# Antibody mutations at the interface with V-type ATP synthase subunit F

The starting design is an antibody Fv modelled against subunit F of the Desulfurococcus V-type ATP synthase. Its heavy-chain loops lie across target helices and an adjoining strand, with a light-chain loop alongside.

Starting design: VH: QVQLVQSGAEVKKPGASVKVSCKGSGYSFFLMQLHWVRQAPGQRLEWIGEIITIFGFPYYNQKFKGRVTLTVDISASTAYMELSSLRSEDTAVYYCARQGFDIFSLGSLEVWGQGTLVTVSS VL: DVVMTQSPLSLPVTPGEPASISCRSSQSLVDSYGFNYLNWYLQKPGQSPQLLIYGVSNRFSGVPDRFSGSGSGTDFTLKISRVEAEDVGVYYCMQSLERPFTFGQGTKVEIK

Target: MRKGRVLVIGDEYLALIGAAGGAHSIVYHNCGETTGKLREVASDYAVLITYKDILSECREILSLIDEEKTLIVELEKPREVSEARVREYYTEIARRYLGMEIPV

In silico complex, binder last:
Amino acid sequence: MRKGRVLVIGDEYLALIGAAGGAHSIVYHNCGETTGKLREVASDYAVLITYKDILSECREILSLIDEEKTLIVELEKPREVSEARVREYYTEIARRYLGMEIPV
Amino acid sequence: QVQLVQSGAEVKKPGASVKVSCKGSGYSFFLMQLHWVRQAPGQRLEWIGEIITIFGFPYYNQKFKGRVTLTVDISASTAYMELSSLRSEDTAVYYCARQGFDIFSLGSLEVWGQGTLVTVSS
Amino acid sequence: DVVMTQSPLSLPVTPGEPASISCRSSQSLVDSYGFNYLNWYLQKPGQSPQLLIYGVSNRFSGVPDRFSGSGSGTDFTLKISRVEAEDVGVYYCMQSLERPFTFGQGTKVEIK
Repeated sequence: MRKGRVLVIGDEYLALIGAAGGAHSIVYHNCGETTGKLREVASDYAVLITYKDILSECREILSLIDEEKTLIVELEKPREVSEARVREYYTEIARRYLGMEIPV
Repeated sequence: QVQLVQSGAEVKKPGASVKVSCKGSGYSFFLMQLHWVRQAPGQRLEWIGEIITIFGFPYYNQKFKGRVTLTVDISASTAYMELSSLRSEDTAVYYCARQGFDIFSLGSLEVWGQGTLVTVSS
Repeated sequence: DVVMTQSPLSLPVTPGEPASISCRSSQSLVDSYGFNYLNWYLQKPGQSPQLLIYGVSNRFSGVPDRFSGSGSGTDFTLKISRVEAEDVGVYYCMQSLERPFTFGQGTKVEIK
């Protein structure tokens, strides 16, 4: 059995980084669209990476995921306005959760 | 919406270098997985490499190893492809293109620049 | 590298008639989760390529429903149900499963 795969549900930043790190990524626009996509890919992901505010807006995501088999990583969406702080935040996510080697 | 605007045509001699620019328009430039693809006259499209704009981190086709450099200037919303040690077989139209991130995009190149003709002749 | 082979390489058509283009890959384009990484592009004369079909069968935004894709694994087909004059150009399949991304030779569709 292969290692468990990663699913990312987030904004364009999180989705870009997920895709670059080899995760399956969904750009969240609204709950109905997102859950529709999830039903097409609802499989045995080992990890879901998403934002806390997405899950609070769209609790249905949790019903489409087997919480006993899938580790759910709930991130705080950064409120940074500077490119450097946003880059640092997503670099850490990429390294920590996606195993990406990004030069400092 | 999102557009990619490339620099103009170039004529170069063998052994020289060329640097093609790709300027993003639309909302956020540093949110791109940007690809470079070329097409020699009458030939198929050929993938050169890609760069993740937010990190400036490139991946290259090994065919071009040591001759191609991909870079990004975030403040100018511009990506660059530099090809060195030019040969006549490098004569081609060079394109930049943006990849979609969504799982259902499946690595497709959704937005293309207009192309830049590079002619290498003695 | 994954080799992509198209046939035919030249396809003269009469307007209003169907057209079919085959693409074969040297290895499966299916990932471990069942997704096929096969995409189709049209390059009209004097233009840059434009995405037509992604993931085998999904039409990109603005692409007319006369275009359809099918296949799985290593064998793929693009069909045009009724060719129009604006459909002339070179059609390319591309695999995006593995780097380097690779394209077929192209199929030139032209009005006879």

Numbering runs sequentially along each chain. Heavy-chain CDR-H1 covers target Glu12 and Tyr13, while CDR-H2 reaches Ile17, Ala20, Arg87 and the target's C-terminal loop. CDR-H3 meets target Leu16, pairs its backbone with Ser25 and extends to Lys37, Glu40 and Val41. Light-chain CDR-L1 rests against target Arg5, His24 and Val41.

All structures and outcomes here are computed predictions, and none has been checked by experiment.

## Variant 1

Heavy-chain Gln33 grazes target Leu16, while heavy-chain Ile103 contacts target His24 and Val41 and pairs with the Ser25 backbone. What follows from changing glutamine 33 to isoleucine and isoleucine 103 to valine?

The pair is computed to be favorable and becomes the current lead. Ile33 nestles against target Leu16, Ala19 and Ala20, Val103 keeps its predecessor's contacts, and heavy-chain Phe30 gains target Val86. Better coverage of a nonpolar patch is a plausible reason, although neither mutation is tested alone.

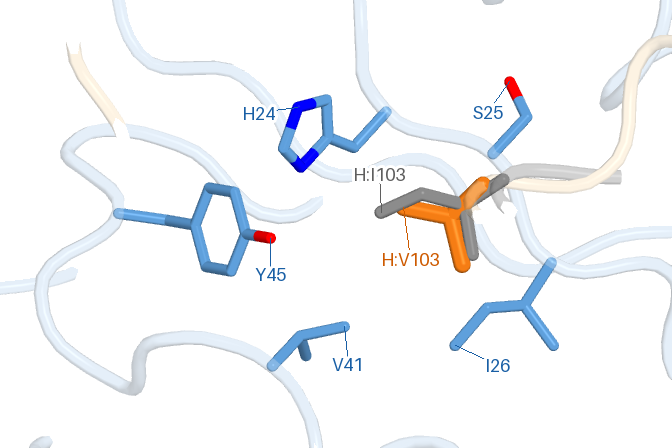
Heavy-chain isoleucine 103 to valine, with the old side chain gray, the new one orange, and target His24, Ser25 and Val41 blue. In every panel, a dashed line is a polar contact in that particular model; the text follows the consensus of the predictions, so the two can differ.

## Variant 2

Heavy-chain Phe104 lies against target Lys37, Glu40 and Val41, and light-chain Tyr37 brushes target His24. How does phenylalanine 104 to leucine fare with tyrosine 37 to lysine?

This variant ranks far lower than the current lead and is dropped. No reliable bound arrangement emerges, so contacts cannot explain the result.

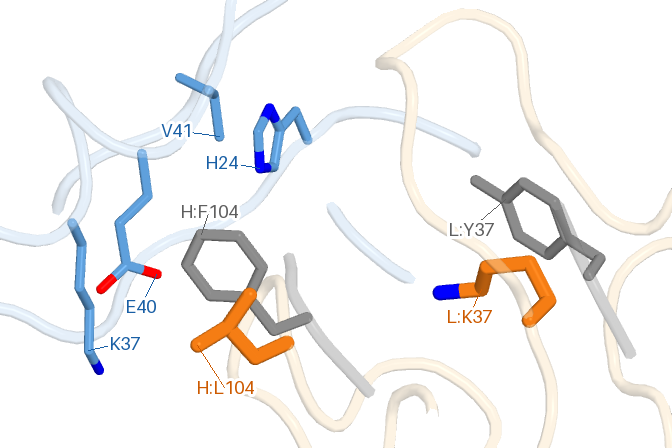
Heavy-chain phenylalanine 104 to leucine and light-chain tyrosine 37 to lysine, with target His24, Lys37, Glu40 and Val41.

## Variant 3

Heavy-chain Asp102 forms a salt bridge with target Lys37, and the backbone of light-chain Ser32 hydrogen-bonds to target Arg5. What is the effect of aspartate 102 to tyrosine plus serine 32 to asparagine?

The combination is predicted to be strongly damaging, and the current lead stays. Tyr102 only skims target Ser25, and Asn32 hardly reaches target Lys3. Heavy-chain Val103 and Phe104 also lose target Val41 and Lys37, respectively, suggesting that the salt bridge helps position the loop.

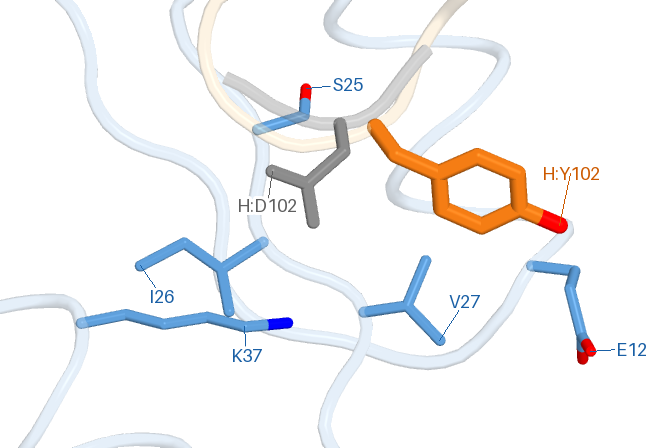
Heavy-chain aspartate 102 to tyrosine, near target Ser25, Val27 and Lys37.

## Variant 4

Heavy-chain Phe104 covers target Lys37, Glu40 and Val41, while light-chain Phe35 touches target His24 and Val41. Where do phenylalanine 104 to arginine and phenylalanine 35 to tyrosine leave the design?

Predicted affinity is lower, so neither is kept. Tyr35 retains the ring's contacts and adds a hydrogen bond to the target Glu40 backbone, but Arg104 only grazes target Lys37 and Glu40. The lost packing may outweigh the added bond.

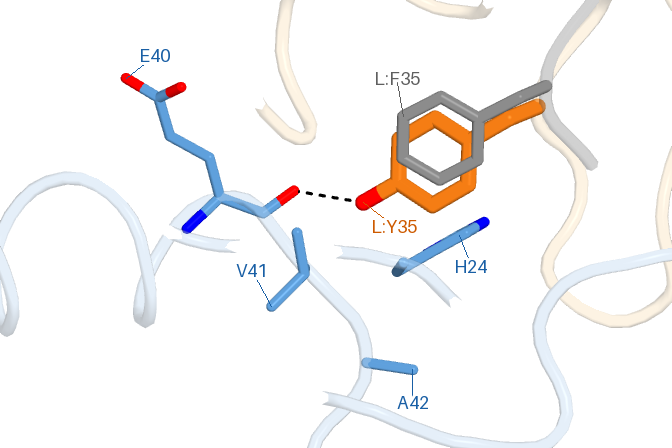
Light-chain phenylalanine 35 to tyrosine, beside target His24, Glu40 and Val41.

## Variant 5

In the heavy chain, Ile52 rests on target Ala20, and Phe104 on target Lys37, Glu40 and Val41. What happens with isoleucine 52 to valine and phenylalanine 104 to leucine?

The variant is computed to be unfavorable and is set aside. Val52 still reaches Ala20, but Leu104 keeps only a glancing contact with Glu40. Other heavy-chain contacts with target Glu12, Val86 and Tyr90 disappear, so the smaller side chains may loosen the overall fit.

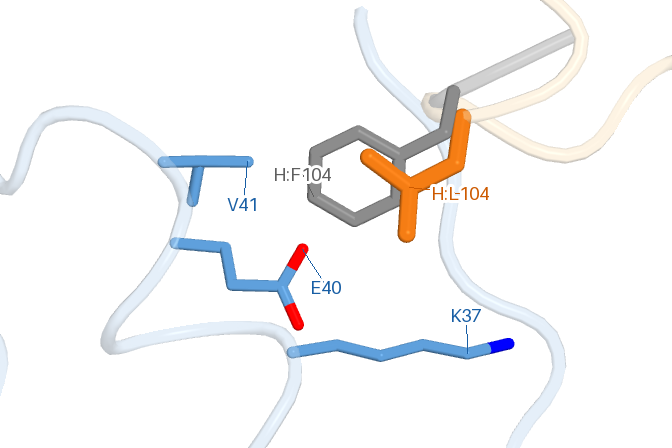
Heavy-chain phenylalanine 104 to leucine, with target Lys37, Glu40 and Val41.

## Variant 6

Heavy-chain Ile33 covers target Leu16, Ala19 and Ala20, and heavy-chain Phe104 covers target Lys37, Glu40 and Val41. How do isoleucine 33 to glutamine and phenylalanine 104 to glycine compare with the current lead?

Together they rank lower and are discarded. Gln33 holds only Ala20, and Gly104 makes no lasting contact. Heavy-chain Asp102 gains a hydrogen bond to the target Val27 backbone, apparently too little to offset the lost nonpolar surface.

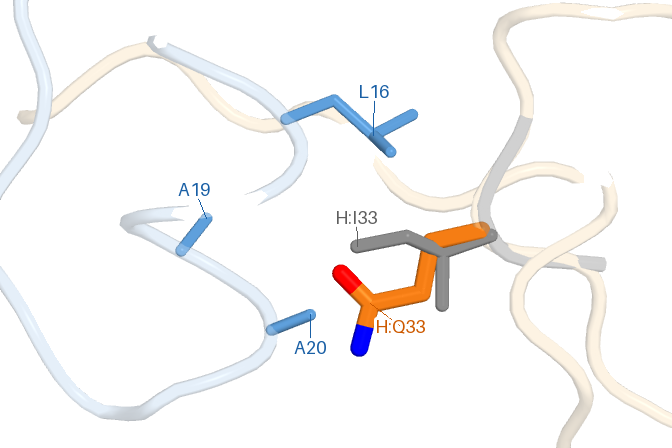
Heavy-chain isoleucine 33 to glutamine, facing target Leu16, Ala19 and Ala20.

## Variant 7

Heavy-chain Ile52 contacts target Ala20, and heavy-chain Phe57 contacts target Pro103. What comes of isoleucine 52 to leucine with phenylalanine 57 to valine?

The pair is predicted to be neutral, leaving the current lead in place. Leu52 keeps Ala20, while Val57 settles against target Ile102. Each site retains a nonpolar partner, which may explain the tolerance.

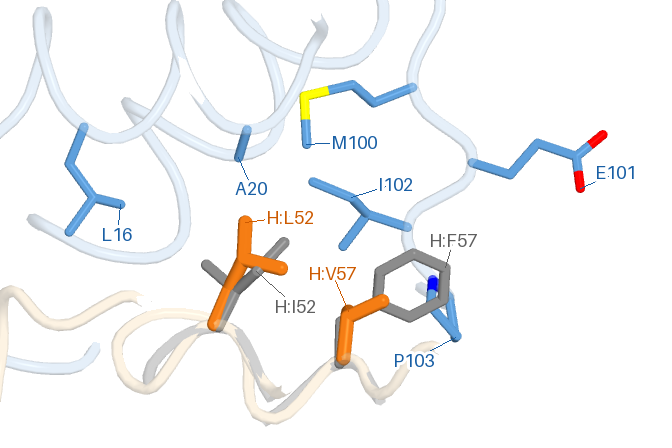
Heavy-chain isoleucine 52 to leucine and phenylalanine 57 to valine, with target Ala20, Ile102 and Pro103.

## Variant 8

Light-chain Phe35 leans on target His24 and Val41, and light-chain Tyr37 lightly touches the same histidine. What do phenylalanine 35 to serine and tyrosine 37 to alanine do?

They are predicted to be deleterious together and are not retained. Neither small residue holds a steady contact, and light-chain Asp31 loses its hydrogen bond to target His24. The rings probably help enclose that histidine.

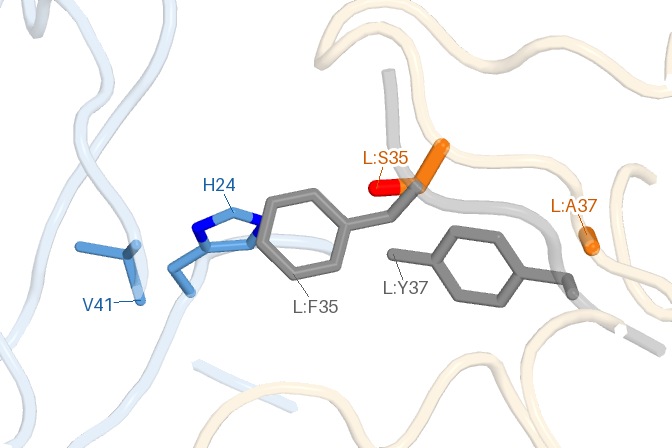
Light-chain phenylalanine 35 to serine and tyrosine 37 to alanine, near target His24 and Val41.

## Variant 9

Heavy-chain Asp102 pairs its charge with target Lys37, while light-chain Tyr37 skims target His24. How does the design respond to aspartate 102 to leucine and tyrosine 37 to asparagine?

Predicted affinity is much lower, and the current lead stands. The modelled complex is too uncertain for its contacts to be read. As in variant 3, removing the negative charge is a plausible cause, but a second mutation again clouds the attribution.

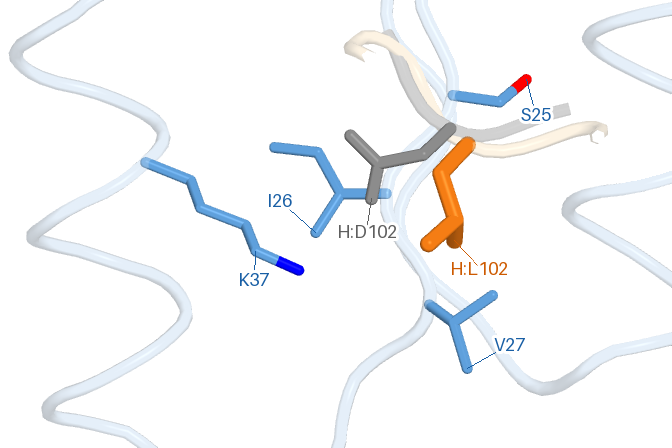
Heavy-chain aspartate 102 to leucine, with target Ser25, Val27 and Lys37.

## Variant 10

Heavy-chain Phe101 sits among target Glu12, Ala15, Leu16 and Val27, and light-chain Arg99 just reaches target Ala20. What results from phenylalanine 101 to asparagine and arginine 99 to valine?

The variant is computed to be highly unfavorable and is dropped. Asn101 merely brushes target Leu16 and Ser25, and Val99 grazes target Met1. Heavy-chain Ile54 and Phe57 also lose contacts with target Arg87, Tyr90 and Pro103. A small polar amide probably suits the largely nonpolar site poorly.

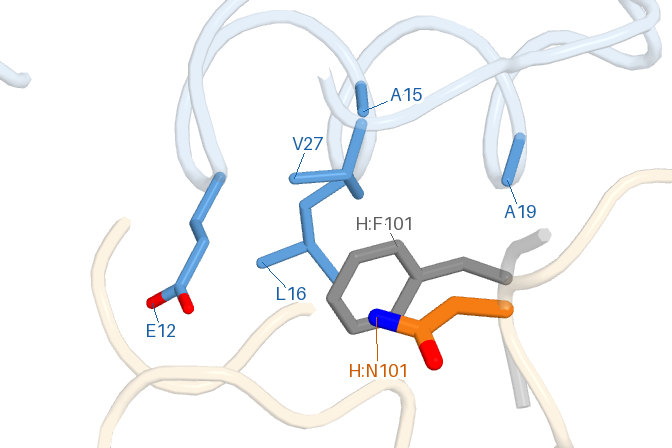
Heavy-chain phenylalanine 101 to asparagine, among target Glu12, Ala15, Leu16 and Val27.

## Variant 11

Heavy-chain Ile54 touches target Tyr13 and Tyr90, and its backbone hydrogen-bonds to target Arg87. What does isoleucine 54 to leucine do on its own?

This mutation is predicted to be beneficial and joins the current lead. Leu54 keeps the backbone bond and now lies against target Leu16. Heavy-chain Phe57 gains target Glu101, and light-chain Tyr33 and Arg99 bond to the backbones of target Gly4 and Ala20, though some packing with target Val86 and Arg5 is lost. Moving the side chain's branch point may let the whole Fv seat better.

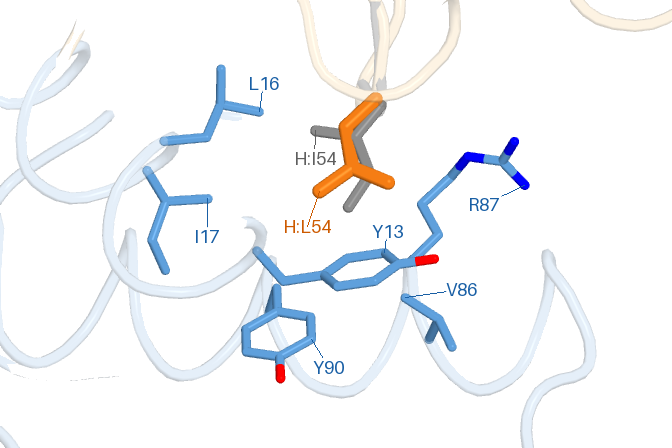
Heavy-chain isoleucine 54 to leucine, with target Tyr13, Leu16, Arg87 and Tyr90.

## Variant 12

Heavy-chain Phe104 still spans target Lys37, Glu40 and Val41. How does phenylalanine 104 to leucine fare alone?

It ranks lower, so phenylalanine stays. Leu104 manages only a faint contact with Glu40. Hydrophobicity alone seems insufficient here: a broad ring can probably cover the valine and the carbon stems of the charged residues in a way leucine cannot.

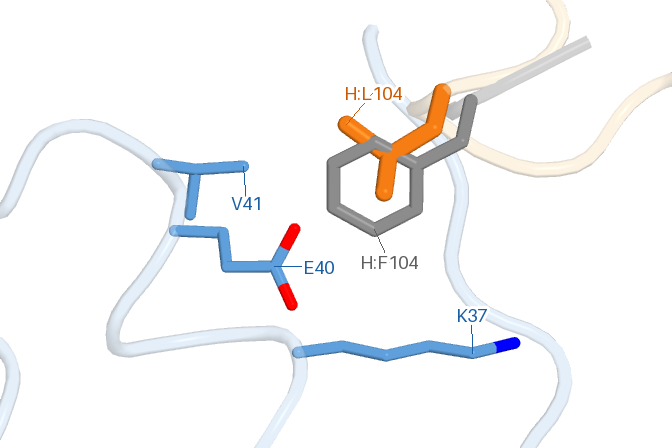
Heavy-chain phenylalanine 104 to leucine, opposite target Lys37, Glu40 and Val41.

## Variant 13

Heavy-chain Phe30 rests on target Tyr13, and heavy-chain Phe101 contacts target Glu12, Ala15, Leu16 and Val27. What follows from phenylalanine 30 to arginine and phenylalanine 101 to leucine?

Predicted affinity is higher, and both enter the current lead. Arg30 hydrogen-bonds to Tyr13, while Leu101 fits against target Leu16 and Ala19. Among other gains and losses, heavy-chain Ile52 reaches target Leu16 and light-chain Ser32 pairs backbones with target Lys3. Unlike asparagine, leucine keeps position 101 nonpolar, which may matter, but the credit cannot be divided between the mutations.

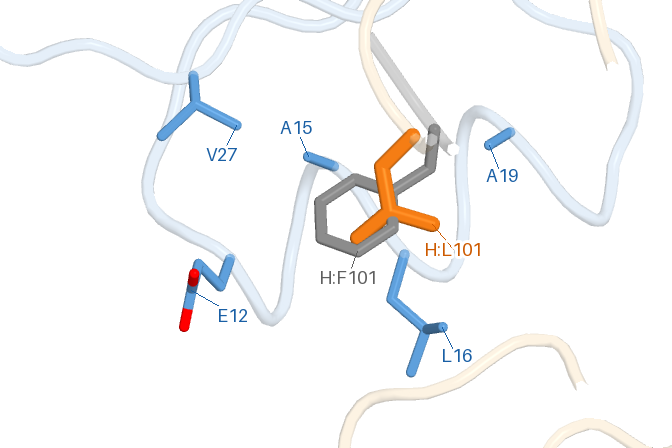
Heavy-chain phenylalanine 101 to leucine, with target Glu12, Ala15, Leu16, Ala19 and Val27.

## Variant 14

Heavy-chain Phe57 lies along target Glu101, Ile102 and Pro103, and heavy-chain Phe104 along target Lys37, Glu40 and Val41. What is the effect of phenylalanine 57 to arginine with phenylalanine 104 to isoleucine?

The pair is predicted to be severely deleterious and is discarded. Arg57 touches only Glu101, hydrogen-bonding to its backbone, and Ile104 scarcely meets Glu40. Light-chain bonds to target Lys3 and Ala20 are lost, although one to Gly4 returns. Thinner packing at both mutated sites probably contributes.

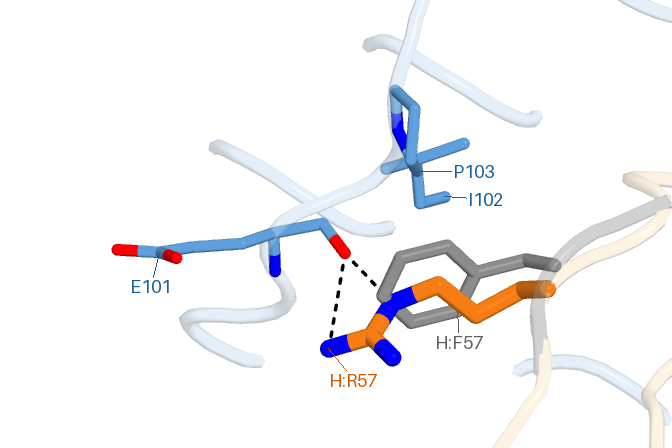
Heavy-chain phenylalanine 57 to arginine, beside target Glu101, Ile102 and Pro103.

## Variant 15

Heavy-chain Val103 contacts target His24 and Val41 and pairs backbones with target Ser25. What happens with valine 103 to phenylalanine?

The mutation is predicted to be tolerated, ranking about level, and is not adopted. Phe103 preserves those contacts and adds others with Ser25, while heavy-chain Leu101 loses target Ala19 and light-chain bonds to target Lys3 disappear. Gains and losses may cancel.

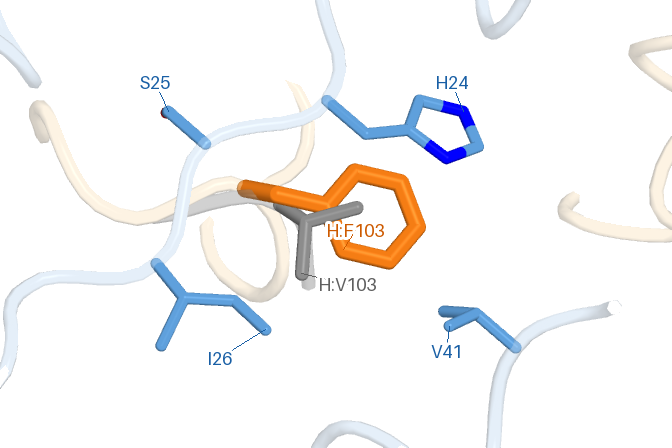
Heavy-chain valine 103 to phenylalanine, near target His24, Ser25 and Val41.

## Variant 16

Light-chain Tyr33 lies among target Gly4, His24, Ala42, Asp44 and Tyr45, hydrogen-bonding to the Asp44 backbone. How does tyrosine 33 to aspartate fare?

Predicted affinity is essentially unchanged, and the current lead is kept. Asp33 touches and hydrogen-bonds to His24, while light-chain Asp31 and Ser32 give up contacts with target Lys3 and His24. The contacts do not readily explain why so much loss costs so little.

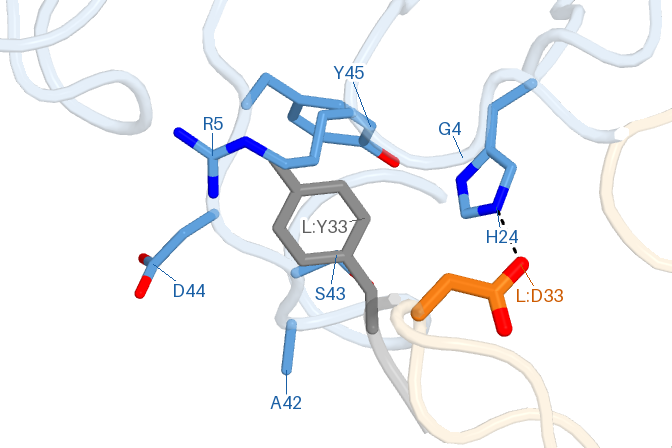
Light-chain tyrosine 33 to aspartate, with target Gly4, His24, Ala42, Asp44 and Tyr45.

## The resulting design

Variant 13 is the overall best and ranks far higher than the start, with a confidently predicted interface. It carries only heavy-chain mutations: phenylalanine 30 to arginine, glutamine 33 to isoleucine, isoleucine 54 to leucine, phenylalanine 101 to leucine and isoleucine 103 to valine.

Final design: VH: QVQLVQSGAEVKKPGASVKVSCKGSGYSFRLMILHWVRQAPGQRLEWIGEIITLFGFPYYNQKFKGRVTLTVDISASTAYMELSSLRSEDTAVYYCARQGLDVFSLGSLEVWGQGTLVTVSS VL: DVVMTQSPLSLPVTPGEPASISCRSSQSLVDSYGFNYLNWYLQKPGQSPQLLIYGVSNRFSGVPDRFSGSGSGTDFTLKISRVEAEDVGVYYCMQSLERPFTFGQGTKVEIK

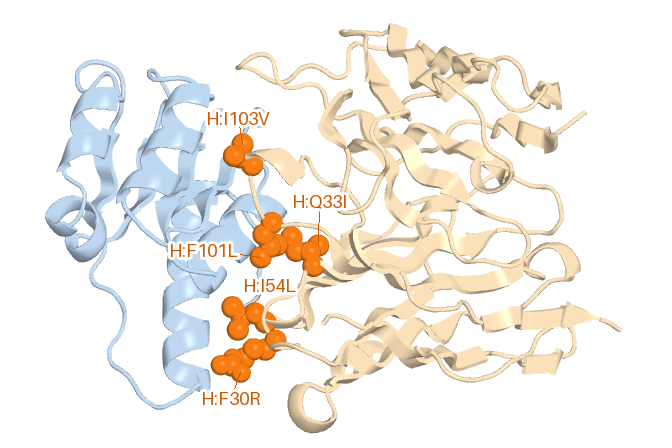
The whole final complex, with the target pale blue, the binder pale orange and side chains that differ from the start as orange spheres.

## What this target wants from a binder

The predictions favor nonpolar side chains around target Leu16, Ala19 and Ala20, supplied by heavy-chain Ile33, Ile52, Leu54 and Leu101. Of these, only Leu54 has a predicted benefit shown in isolation. Nearby, heavy-chain Arg30 offers target Tyr13 a hydrogen bond, while heavy-chain Phe55 and Phe57 cover the target's C-terminal region.

Along target Lys37 to Val41, the favored arrangement is a negative charge at heavy-chain 102 and phenylalanine at heavy-chain 104. Between them, position 103 pairs its backbone with target Ser25 whether it holds isoleucine, valine or phenylalanine. Around target His24, rings at light-chain 35 and 37 are preferred, whereas light-chain 33 also accepts aspartate.

The predictions argue against replacing heavy-chain Phe104, since every variant that does so ranks lower. On the less direct evidence of paired mutations, they also disfavor removing heavy-chain Asp102, putting a small polar residue at heavy-chain 101, or stripping the rings from light-chain 35 and 37.